# Antibody variants against a bacterial NO VEIN domain protein

Our target was the bacterial Protein NO VEIN C-terminal domain-containing protein.

Target sequence: MSYLFLSCTEEKQSKNNQKLGDRGEMLVMELEKSRLSNAGKSALVDKIERVSLKSDAYGYDIVSFDEDGKERYIEVKATQSKPGATNFFFTENELQTAQKHQNYYIYIVYEITTDKPKVWAIKNPFNPQNENVVKQPIKYRVTINA

Starting antibody Fv, with the heavy chain (HC) and light chain (LC) each numbered sequentially: VH: QVQLQESGPGLVKPSETLSLTCTVSGFSISDYLLHWVRQAPGKGLEWLGVIRVGFFKKYNTPFTSRLTISVDTSKNQFSLKLSSVTAADTAVYYCARGLDSDGAHWGQGTLVTVSS VL: EIVLTQSPDFQSVTPKEKVTITCRASQSISFFLHWYQQKPDQSPKLLIKHADELLSGIPSRFSGSGSGTDFTLTINSLEAEDAATYYCQQDEWFQVTFGQGTKLEIK

Predicted complex (target, then binder):
């Protein structure tokens, strides 16, 4: 009984979390289109792309642009929580990708299920000089070769 | 304490522009997604569009060429303009603040009749 | 565009009976489905958000269920004041659609 009920609950939560992520990416797509359109950059607006639809291998979700045309690489993390200090998980690929790109951002989308979503854009969160960001490894892949 | 109130002319001639204003109190329009919805007499609810100040606007597809939603943050008001109206645009028009933990909030609605 | 189809369009019911209204979405909307009640000459009133979350102040005889494409509003013991038109509404992708409505009347 409890085993079957728990398994059902975990599957529902996993599907809901995926939908929250998709909703967050859609909101950020609209935000970036609005930001660049308001800056008079319609050619850049046309180039904004949600690359997470193509592949997880990119290590980020969206390619946007600074107003000067420099590519902006955006990872989106969506939560139902109110704004505040935030914990989230990165894969090793996402972390390495973030460290490769000079113009990398995390956009945290709060209160994603309401009409009151808020976005916090954090530039270069893994810059070693950023004392507000703490990383902790929590999972290891173990391979035993013969 | 959250209130939304629609205002504007109740009668509009065909081919002219329908213009309505929603005045709100108890919250800042800069913080929420704000919607316009209409209901033709005896018919169902029809969503017209949404604005999130500083983020985006979205319009229901049939209205994209005729509809403008705008804001005046200094007056805590947001507005609807629907151009080239016909009798099919006769409806009760509602402004609304969308969903949050306290539920959705709607104005009382205002009837706009399109007639010669 | 996401289309919401309600069933039935109209139902005449006896007080104290159980009423079930369904809403089917043309594509998955996850849990982004909400239920409104509208009485004549009144603005719509939100009853249930996110498929099954009952709003404060709404009688416990109302409940919602479903996810994905198939959703249900249930009134377990109908009261006379429940005569109204009921709408489902979705807001996935920050665009809104309403169902066509279900009118409930008291016999």
């Amino acid at each position: 009984m409890s085993y079957l009920f728990l398994s059902c609950t975990e599957e529902k939560q996993s599907k809901n979390n995926q939908k929250l992520g998709d909703r967050g990416e859609m909101l950020v797509m609209e935000l970036e289109k609005s930001r660049l359109s308001n800056a008079g950059k319609s050619a850049l607006v046309d180039k904004i792309e949600r690359v997470s639809l193509k592949s997880d291998a990119y290590g980020y979700d969206i390619v946007s642009f600074d107003e000067d045309g420099k590519e902006r690489y955006i990872e989106v993390k969506a939560t139902q929580s109110k704004p505040g200090a935030t914990n989230f998980f990165f894969t090793e690929n996402e972390l390495q990708t973030a460290q490769k790109h000079q113009n990398y951002y995390i956009y945290i989308v709060y209160e994603i299920t309401t009409d009151k979503p808020k976005v916090w854009a954090i530039k270069n969160p893994f810059n070693p000089q950023n004392e507000n960001v703490v990383k902790q490894p929590i999972k290891y892949r173990v391979t035993i070769n013969a | 304490q959250v209130q939304l109130q629609e205002s504007g002319p109740g009668l509009v001639k065909p081919s002219e522009t329908l213009s309505l204003t929603c005045t709100v109190s108890g919250f800042s329009i800069s913080d929420y997604l704000l919607h316009w919805v209409r209901q033709a007499p005896g018919k169902g609810l029809e969503w017209l569009g949404v604005i999130r100040v500083g983020f985006f606007k979205k319009y229901n597809t049939p209205f994209t060429s005729r509809l403008t939603i705008s804001v005046d943050t200094s007056k805590n008001q947001f507005s609807l303009k629907l151009s080239s109206v016909t009798a099919a645009d006769t409806a009760v028009y509602y402004c609304a603040r969308g969903l949050d933990s306290d539920g959705a909030h709607w104005g009382q609605g205002t009837l706009v009749t399109v007639s010669s | 565009e996401i289309v919401l189809t309600q069933s039935p369009d109209f139902q005449s019911v006896t007080p104290k009976e159980k009423v079930t209204i369904t809403c089917r979405a043309s594509q998955s909307i996850s849990f982004f489905l909400h239920w409104y009640q509208q009485k004549p000459d009144q603005s719509p009133k939100l009853l249930i958000k996110h498929a099954d979350e009952l709003l404060s102040g709404i009688p416990s005889r109302f409940s919602g269920s479903g996810s994905g494409t198939d959703f249900t509003l249930t009134i377990n013991s109908l009261e006379a004041e429940d005569a109204a038109t009921y709408y489902c509404q979705q807001d996935e992708w920050f665009q809104v659609t309403f169902g066509q409505g279900t009118k409930l009347e008291i016999k």

Every structure and every change in binding that I describe was computed, not measured.

## The third loops of both chains

The first design changed LC tryptophan 93 to phenylalanine, and it was predicted to bind more tightly. In CDR-L3, the tryptophan had rested against Asp22 and Met26 on a target helix. The smaller ring kept both and also reached target Arg23, which gained a hydrogen bond to the backbone of LC Glu92. Perhaps the loop settled more comfortably against the helix. This became the baseline, the best design so far and the parent of the next.

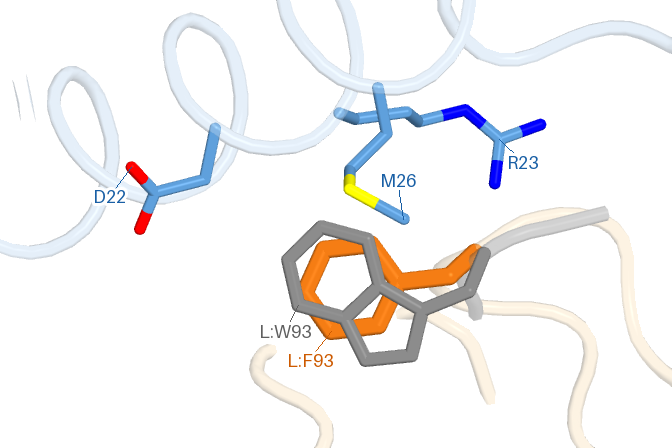
LC tryptophan 93 (gray) to phenylalanine (orange), with target Asp22, Arg23 and Met26 in blue. Each close-up shows one of several predicted models, with close polar atoms joined by dashes; the text counts only contacts that most of the models share.

Next came HC glycine 98 to alanine, which the calculation strongly disfavored. The glycine, in CDR-H3, had only grazed target Asp115. With alanine there was no reliable model of the complex, so the contacts cannot tell us why an extra methyl group cost so much.

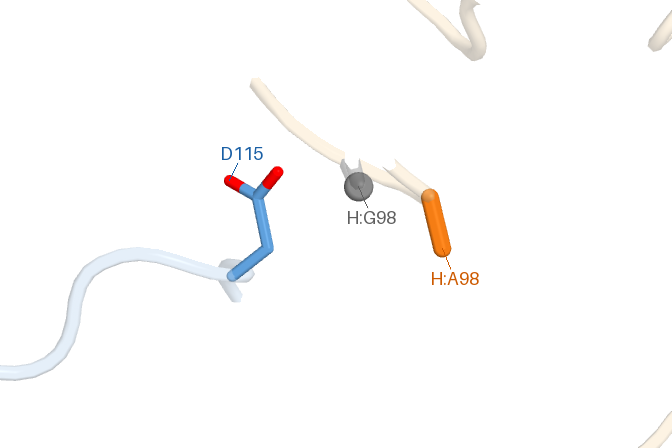
HC glycine 98 to alanine, with target Asp115.

## The heavy chain loops, from helix to Asp115

For HC phenylalanine 55 to arginine, the predicted effect was strongly negative. This CDR-H2 ring had lain against target Leu27 and Leu31, with a backbone hydrogen bond to Ser34. The variant could not be placed with confidence, plausibly because a charged group is a poor partner for leucines.

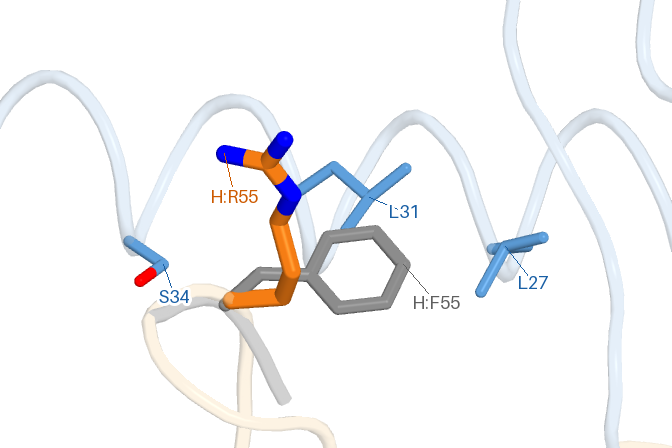
HC phenylalanine 55 to arginine, with target Leu27, Leu31 and Ser34.

One design paired HC aspartate 31 to threonine with HC aspartate 100 to threonine, and predicted binding stayed about the same. Both positions were marginal before and after, with 31 skimming target Asp115 and Lys116, and 100 lying near target Thr114. Removing the two acids brought no clear benefit, so the baseline stood.

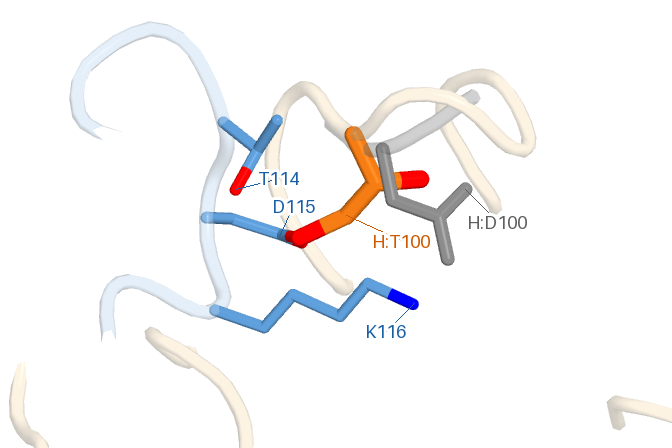
HC aspartate 100 to threonine, with target Thr114, Asp115 and Lys116.

Another pair, HC lysine 57 to threonine and HC leucine 99 to histidine, was computed to be favorable. Position 57 had no consistent target contact with either residue. Position 99 kept its backbone-to-backbone hydrogen bond with target Asp115 but lost its other bond there, while HC Leu33 gained contact with target Pro117. Those contacts offer no clear explanation, and we cannot credit either mutation alone. Both entered the baseline.

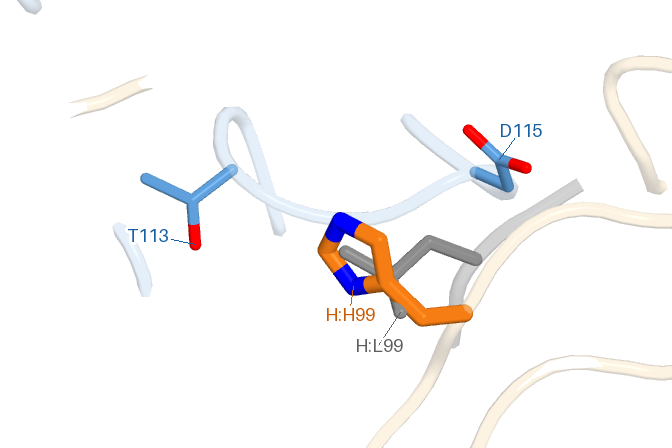
HC leucine 99 to histidine, with target Thr113 and Asp115.

## Around the target's charged side chains

With HC aspartate 31 changed to arginine, the antibody was predicted to bind more weakly. The aspartate had sat loosely beside target Asp115, Lys116 and Lys118, and arginine brought a positive charge close to Lys118. Salt bridges from LC Asp91 to target Arg23 and LC Glu92 to target Lys19 also disappeared. Remember that threonine was tolerated here as part of a pair, so repulsion seems a likelier cause than the missing acid.

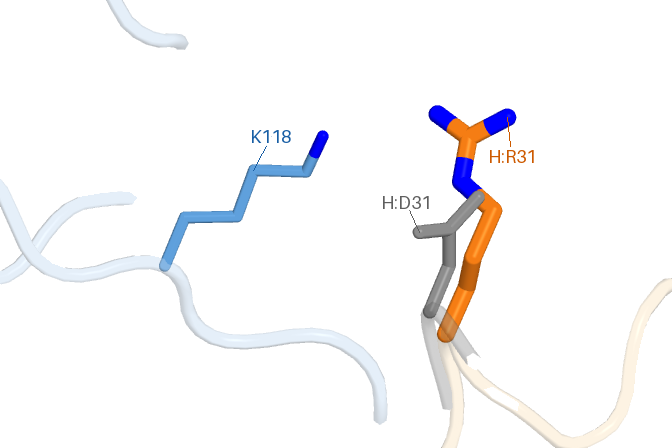
HC aspartate 31 to arginine, with target Lys118.

Then came HC lysine 58 to histidine together with LC phenylalanine 32 to lysine, a combination computed to be very unfavorable. HC Lys58 had formed a salt bridge with target Glu30, and LC Phe32 had leaned on target Arg23 and Thr113. No trustworthy arrangement emerged for the variant. Losing the bridge could have hurt, as could putting lysine beside an arginine, but this design did not separate them.

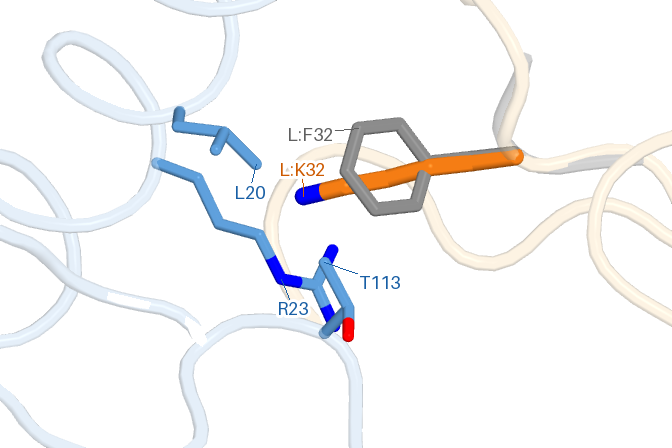
LC phenylalanine 32 to lysine, with the variant overlaid on the earlier pose beside target Leu20, Arg23 and Thr113.

## The hydrophobic patch and the neighboring loop

Changing HC phenylalanine 55 to leucine was favored by the calculation. Leucine gave up target Leu27 but stayed against Leu31 and Val119, and LC Phe94 gained contact with target Ile112. The gain came despite the loss of the HC His99 backbone bond to target Asp115 and the LC salt bridges to target Arg23 and Lys19. My reading is that this patch suited a nonpolar side chain, and a smaller one fitted more easily. Leucine joined the baseline.

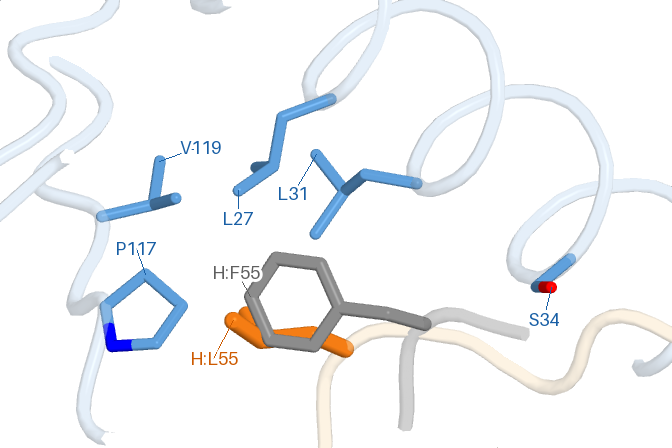
HC phenylalanine 55 to leucine, with target Leu27, Leu31, Ser34, Pro117 and Val119.

The next design combined HC tyrosine 32 to asparagine with HC histidine 99 to arginine, and its predicted effect was negative. The tyrosine had covered target Asp115 and Lys116, which asparagine hardly reached. The arginine made a salt bridge and a backbone hydrogen bond with Asp115, but HC Arg97 lost its own bridge to that residue. So the design may have merely traded bridges while giving up aromatic packing, though neither mutation was isolated.

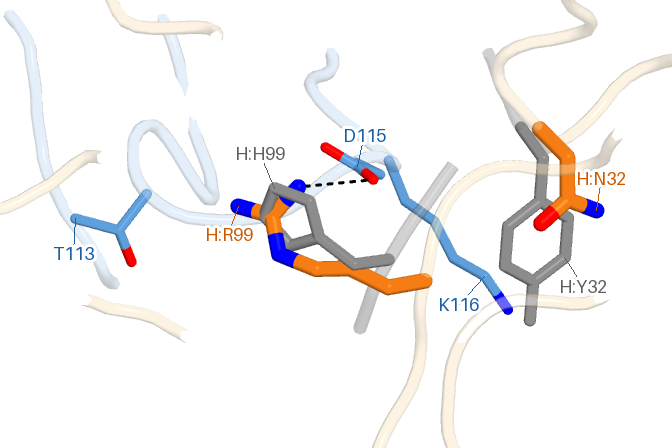
HC histidine 99 to arginine and HC tyrosine 32 to asparagine, with target Thr113, Asp115 and Lys116.

## CDR-L3 along the helix

LC aspartate 91 to arginine was heavily disfavored by the calculation. The aspartate had made a backbone hydrogen bond to target Arg23, and in some earlier designs a salt bridge too. The variant gave no dependable structure, so crowding and repulsion between the two arginines remain an inference.

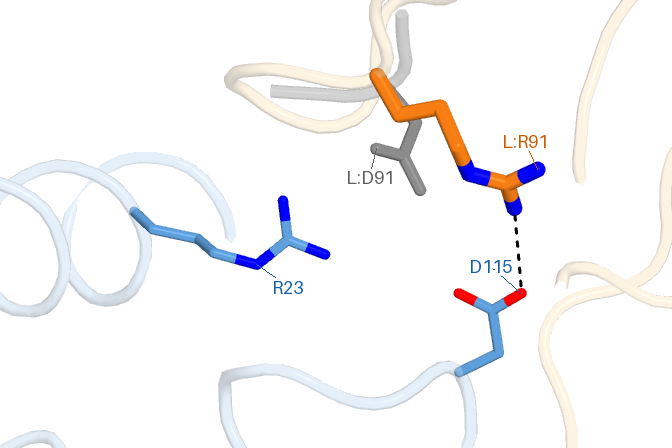
LC aspartate 91 to arginine, with target Arg23 and Asp115.

Two residues along, LC phenylalanine 93 to leucine was computed to be unfavorable. Leucine held on to target Arg23 and Met26 but lost Asp22, and HC Lys58 no longer nestled against target Glu30. A new salt bridge between HC Asp31 and target Lys118 apparently did not compensate.

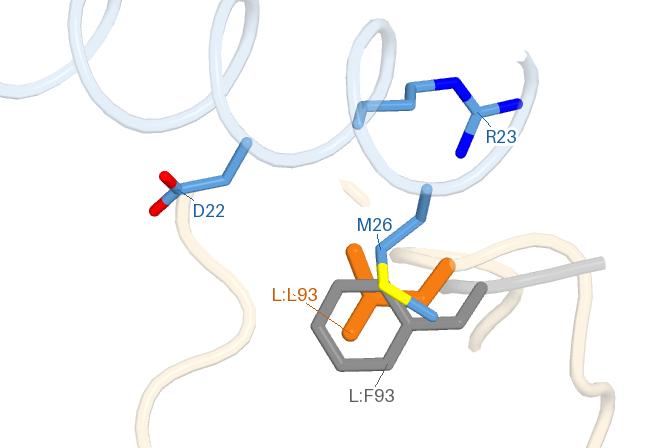
LC phenylalanine 93 to leucine, with target Asp22, Arg23 and Met26.

What about LC phenylalanine 93 to glycine? The predicted effect was roughly neutral, and the baseline kept its phenylalanine. Glycine gave up the ring's contacts and only brushed target Met26 and Glu30. However, LC Glu92 now met Met26, and LC Asp91 regained its salt bridge with target Arg23. Notice that size alone cannot order the four residues seen here. The neighbors may have compensated for glycine in a way they did not for leucine.

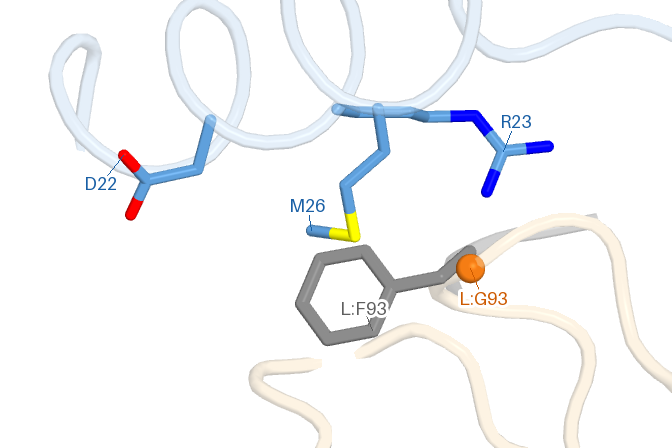
LC phenylalanine 93 to glycine, with target Asp22, Arg23 and Met26.

## The leucines of the target helix

With HC leucine 55 changed to asparagine, the design was predicted to bind far more weakly. The contacts with target Leu31 and Val119 gave way to a hydrogen bond with target Asn38. Elsewhere, the heavy chain gained polar contacts around the target's loop but lost packing there. Like arginine before it, asparagine suggested that this position needed a hydrophobic side chain.

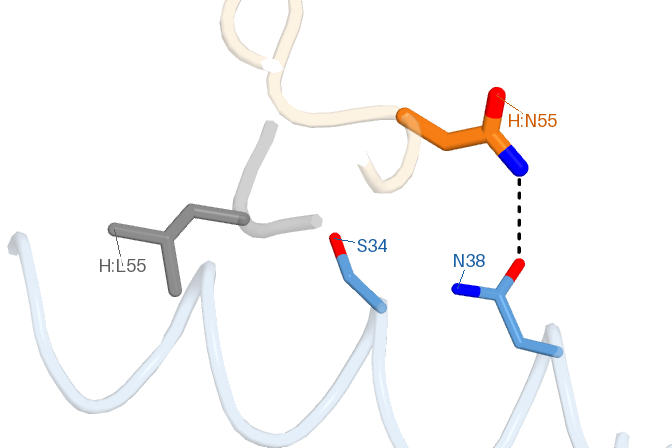
HC leucine 55 to asparagine, with the old binder overlaid on the new pose beside target Ser34 and Asn38.

For LC phenylalanine 94 to leucine, the calculation gave a large negative effect. The ring had spanned target Arg23 and Leu27 on the helix and Ile112 in the loop. Leucine retained only Leu27, and LC Phe32 and Phe93 lost helix contacts as well. Being nonpolar was seemingly not enough here: the broad ring may also have held its neighbors in place.

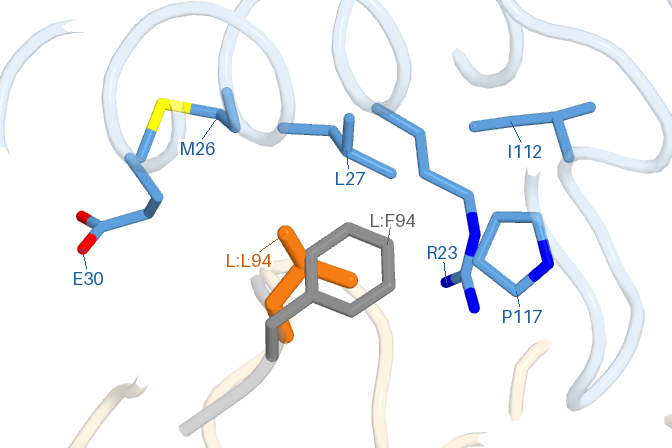
LC phenylalanine 94 to leucine, with target residues including Arg23, Leu27 and Ile112.

## CDR-H3 and CDR-H2 beside Asp115, Pro117 and Glu30

HC glycine 98 to alanine came up again, and on this baseline predicted binding was essentially unchanged. Either residue made only glancing contact with target Asp115, although LC Phe94 lost target Ile112. The baseline had changed at HC 55, 57 and 99 since the same mutation was strongly disfavored, so context may have mattered, but the contacts do not show how. Glycine stayed.

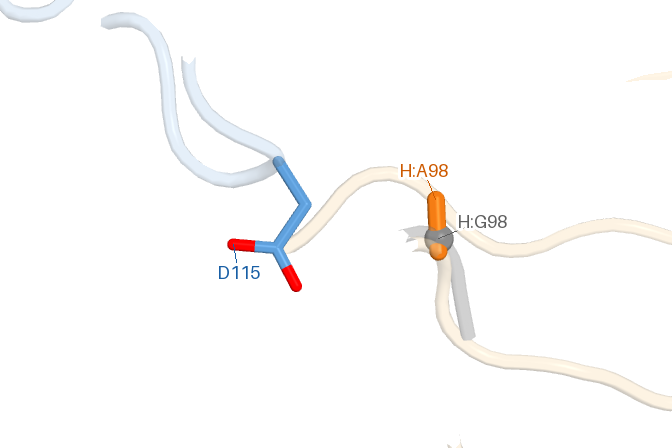
HC glycine 98 to alanine, beside target Asp115.

HC arginine 52 to leucine was computed to be highly unfavorable. The arginine had donated a hydrogen bond to the backbone of target Pro117, despite lying near the positive Lys118. Leucine removed that like-charge pairing and touched the proline, but its side chain could not make the bond, and HC Leu55 lost target Val119. The hydrogen bond probably outweighed the repulsion.

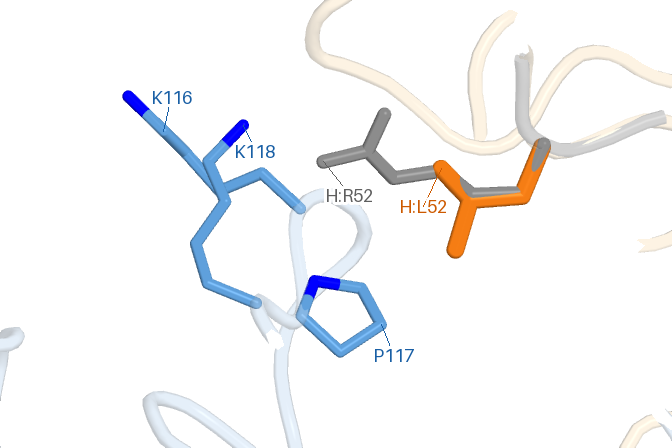
HC arginine 52 to leucine, with target Lys116, Pro117 and Lys118.

Changing HC lysine 58 to tyrosine gave much weaker predicted binding. Both side chains lay against target Glu30, but tyrosine replaced the salt bridge with a hydrogen bond. New hydrogen bonds appeared elsewhere, while HC Tyr32, Leu33 and Leu55 all lost packing. A need for positive charge here would fit both this result and the earlier pair containing histidine.

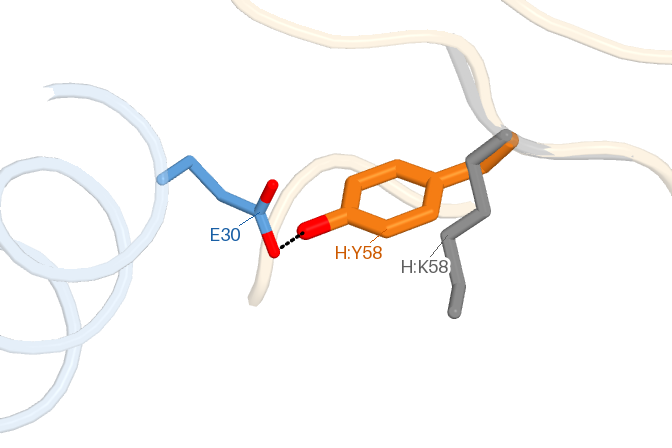
HC lysine 58 to tyrosine, with the old binder overlaid on the new pose beside target Glu30.

## The interface as a whole

The best design carried LC tryptophan 93 to phenylalanine, HC lysine 57 to threonine, HC leucine 99 to histidine and HC phenylalanine 55 to leucine. It was predicted to bind far more tightly than the start, with a confidently modelled interface.

Its sequence: VH: QVQLQESGPGLVKPSETLSLTCTVSGFSISDYLLHWVRQAPGKGLEWLGVIRVGLFTKYNTPFTSRLTISVDTSKNQFSLKLSSVTAADTAVYYCARGHDSDGAHWGQGTLVTVSS VL: EIVLTQSPDFQSVTPKEKVTITCRASQSISFFLHWYQQKPDQSPKLLIKHADELLSGIPSRFSGSGSGTDFTLTINSLEAEDAATYYCQQDEFFQVTFGQGTKLEIK

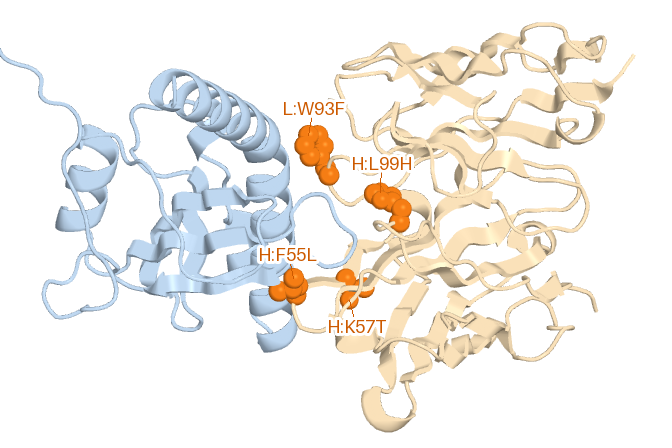
The whole complex, with the target in pale blue, the binder in pale orange and the side chains that differ from the start as orange spheres.

So what did this target want? Along its helix, the predictions favored nonpolar side chains of the right shape: leucine at HC 55 against target Leu31 and Val119, and phenylalanine at LC 94 across target Arg23, Leu27 and Ile112. At LC 93 they preferred phenylalanine to tryptophan or leucine, although glycine did about as well.

Among the polar contacts, they favored lysine at HC 58 opposite target Glu30, arginine at HC 52 bonded to the backbone of target Pro117, and aspartate over arginine at LC 91 beside target Arg23. In the model, HC Tyr32, Leu33 and Arg97 surrounded target Asp115, while LC Phe31, Phe32 and His50 met target Thr113, though none of these was varied alone.

The predictions argued against polar residues at HC 55 and against new positive charges beside target Arg23 or Lys118. Above all, they favored keeping well-fitted packing, since designs that gave it up often fared worse even when they gained hydrogen bonds or salt bridges.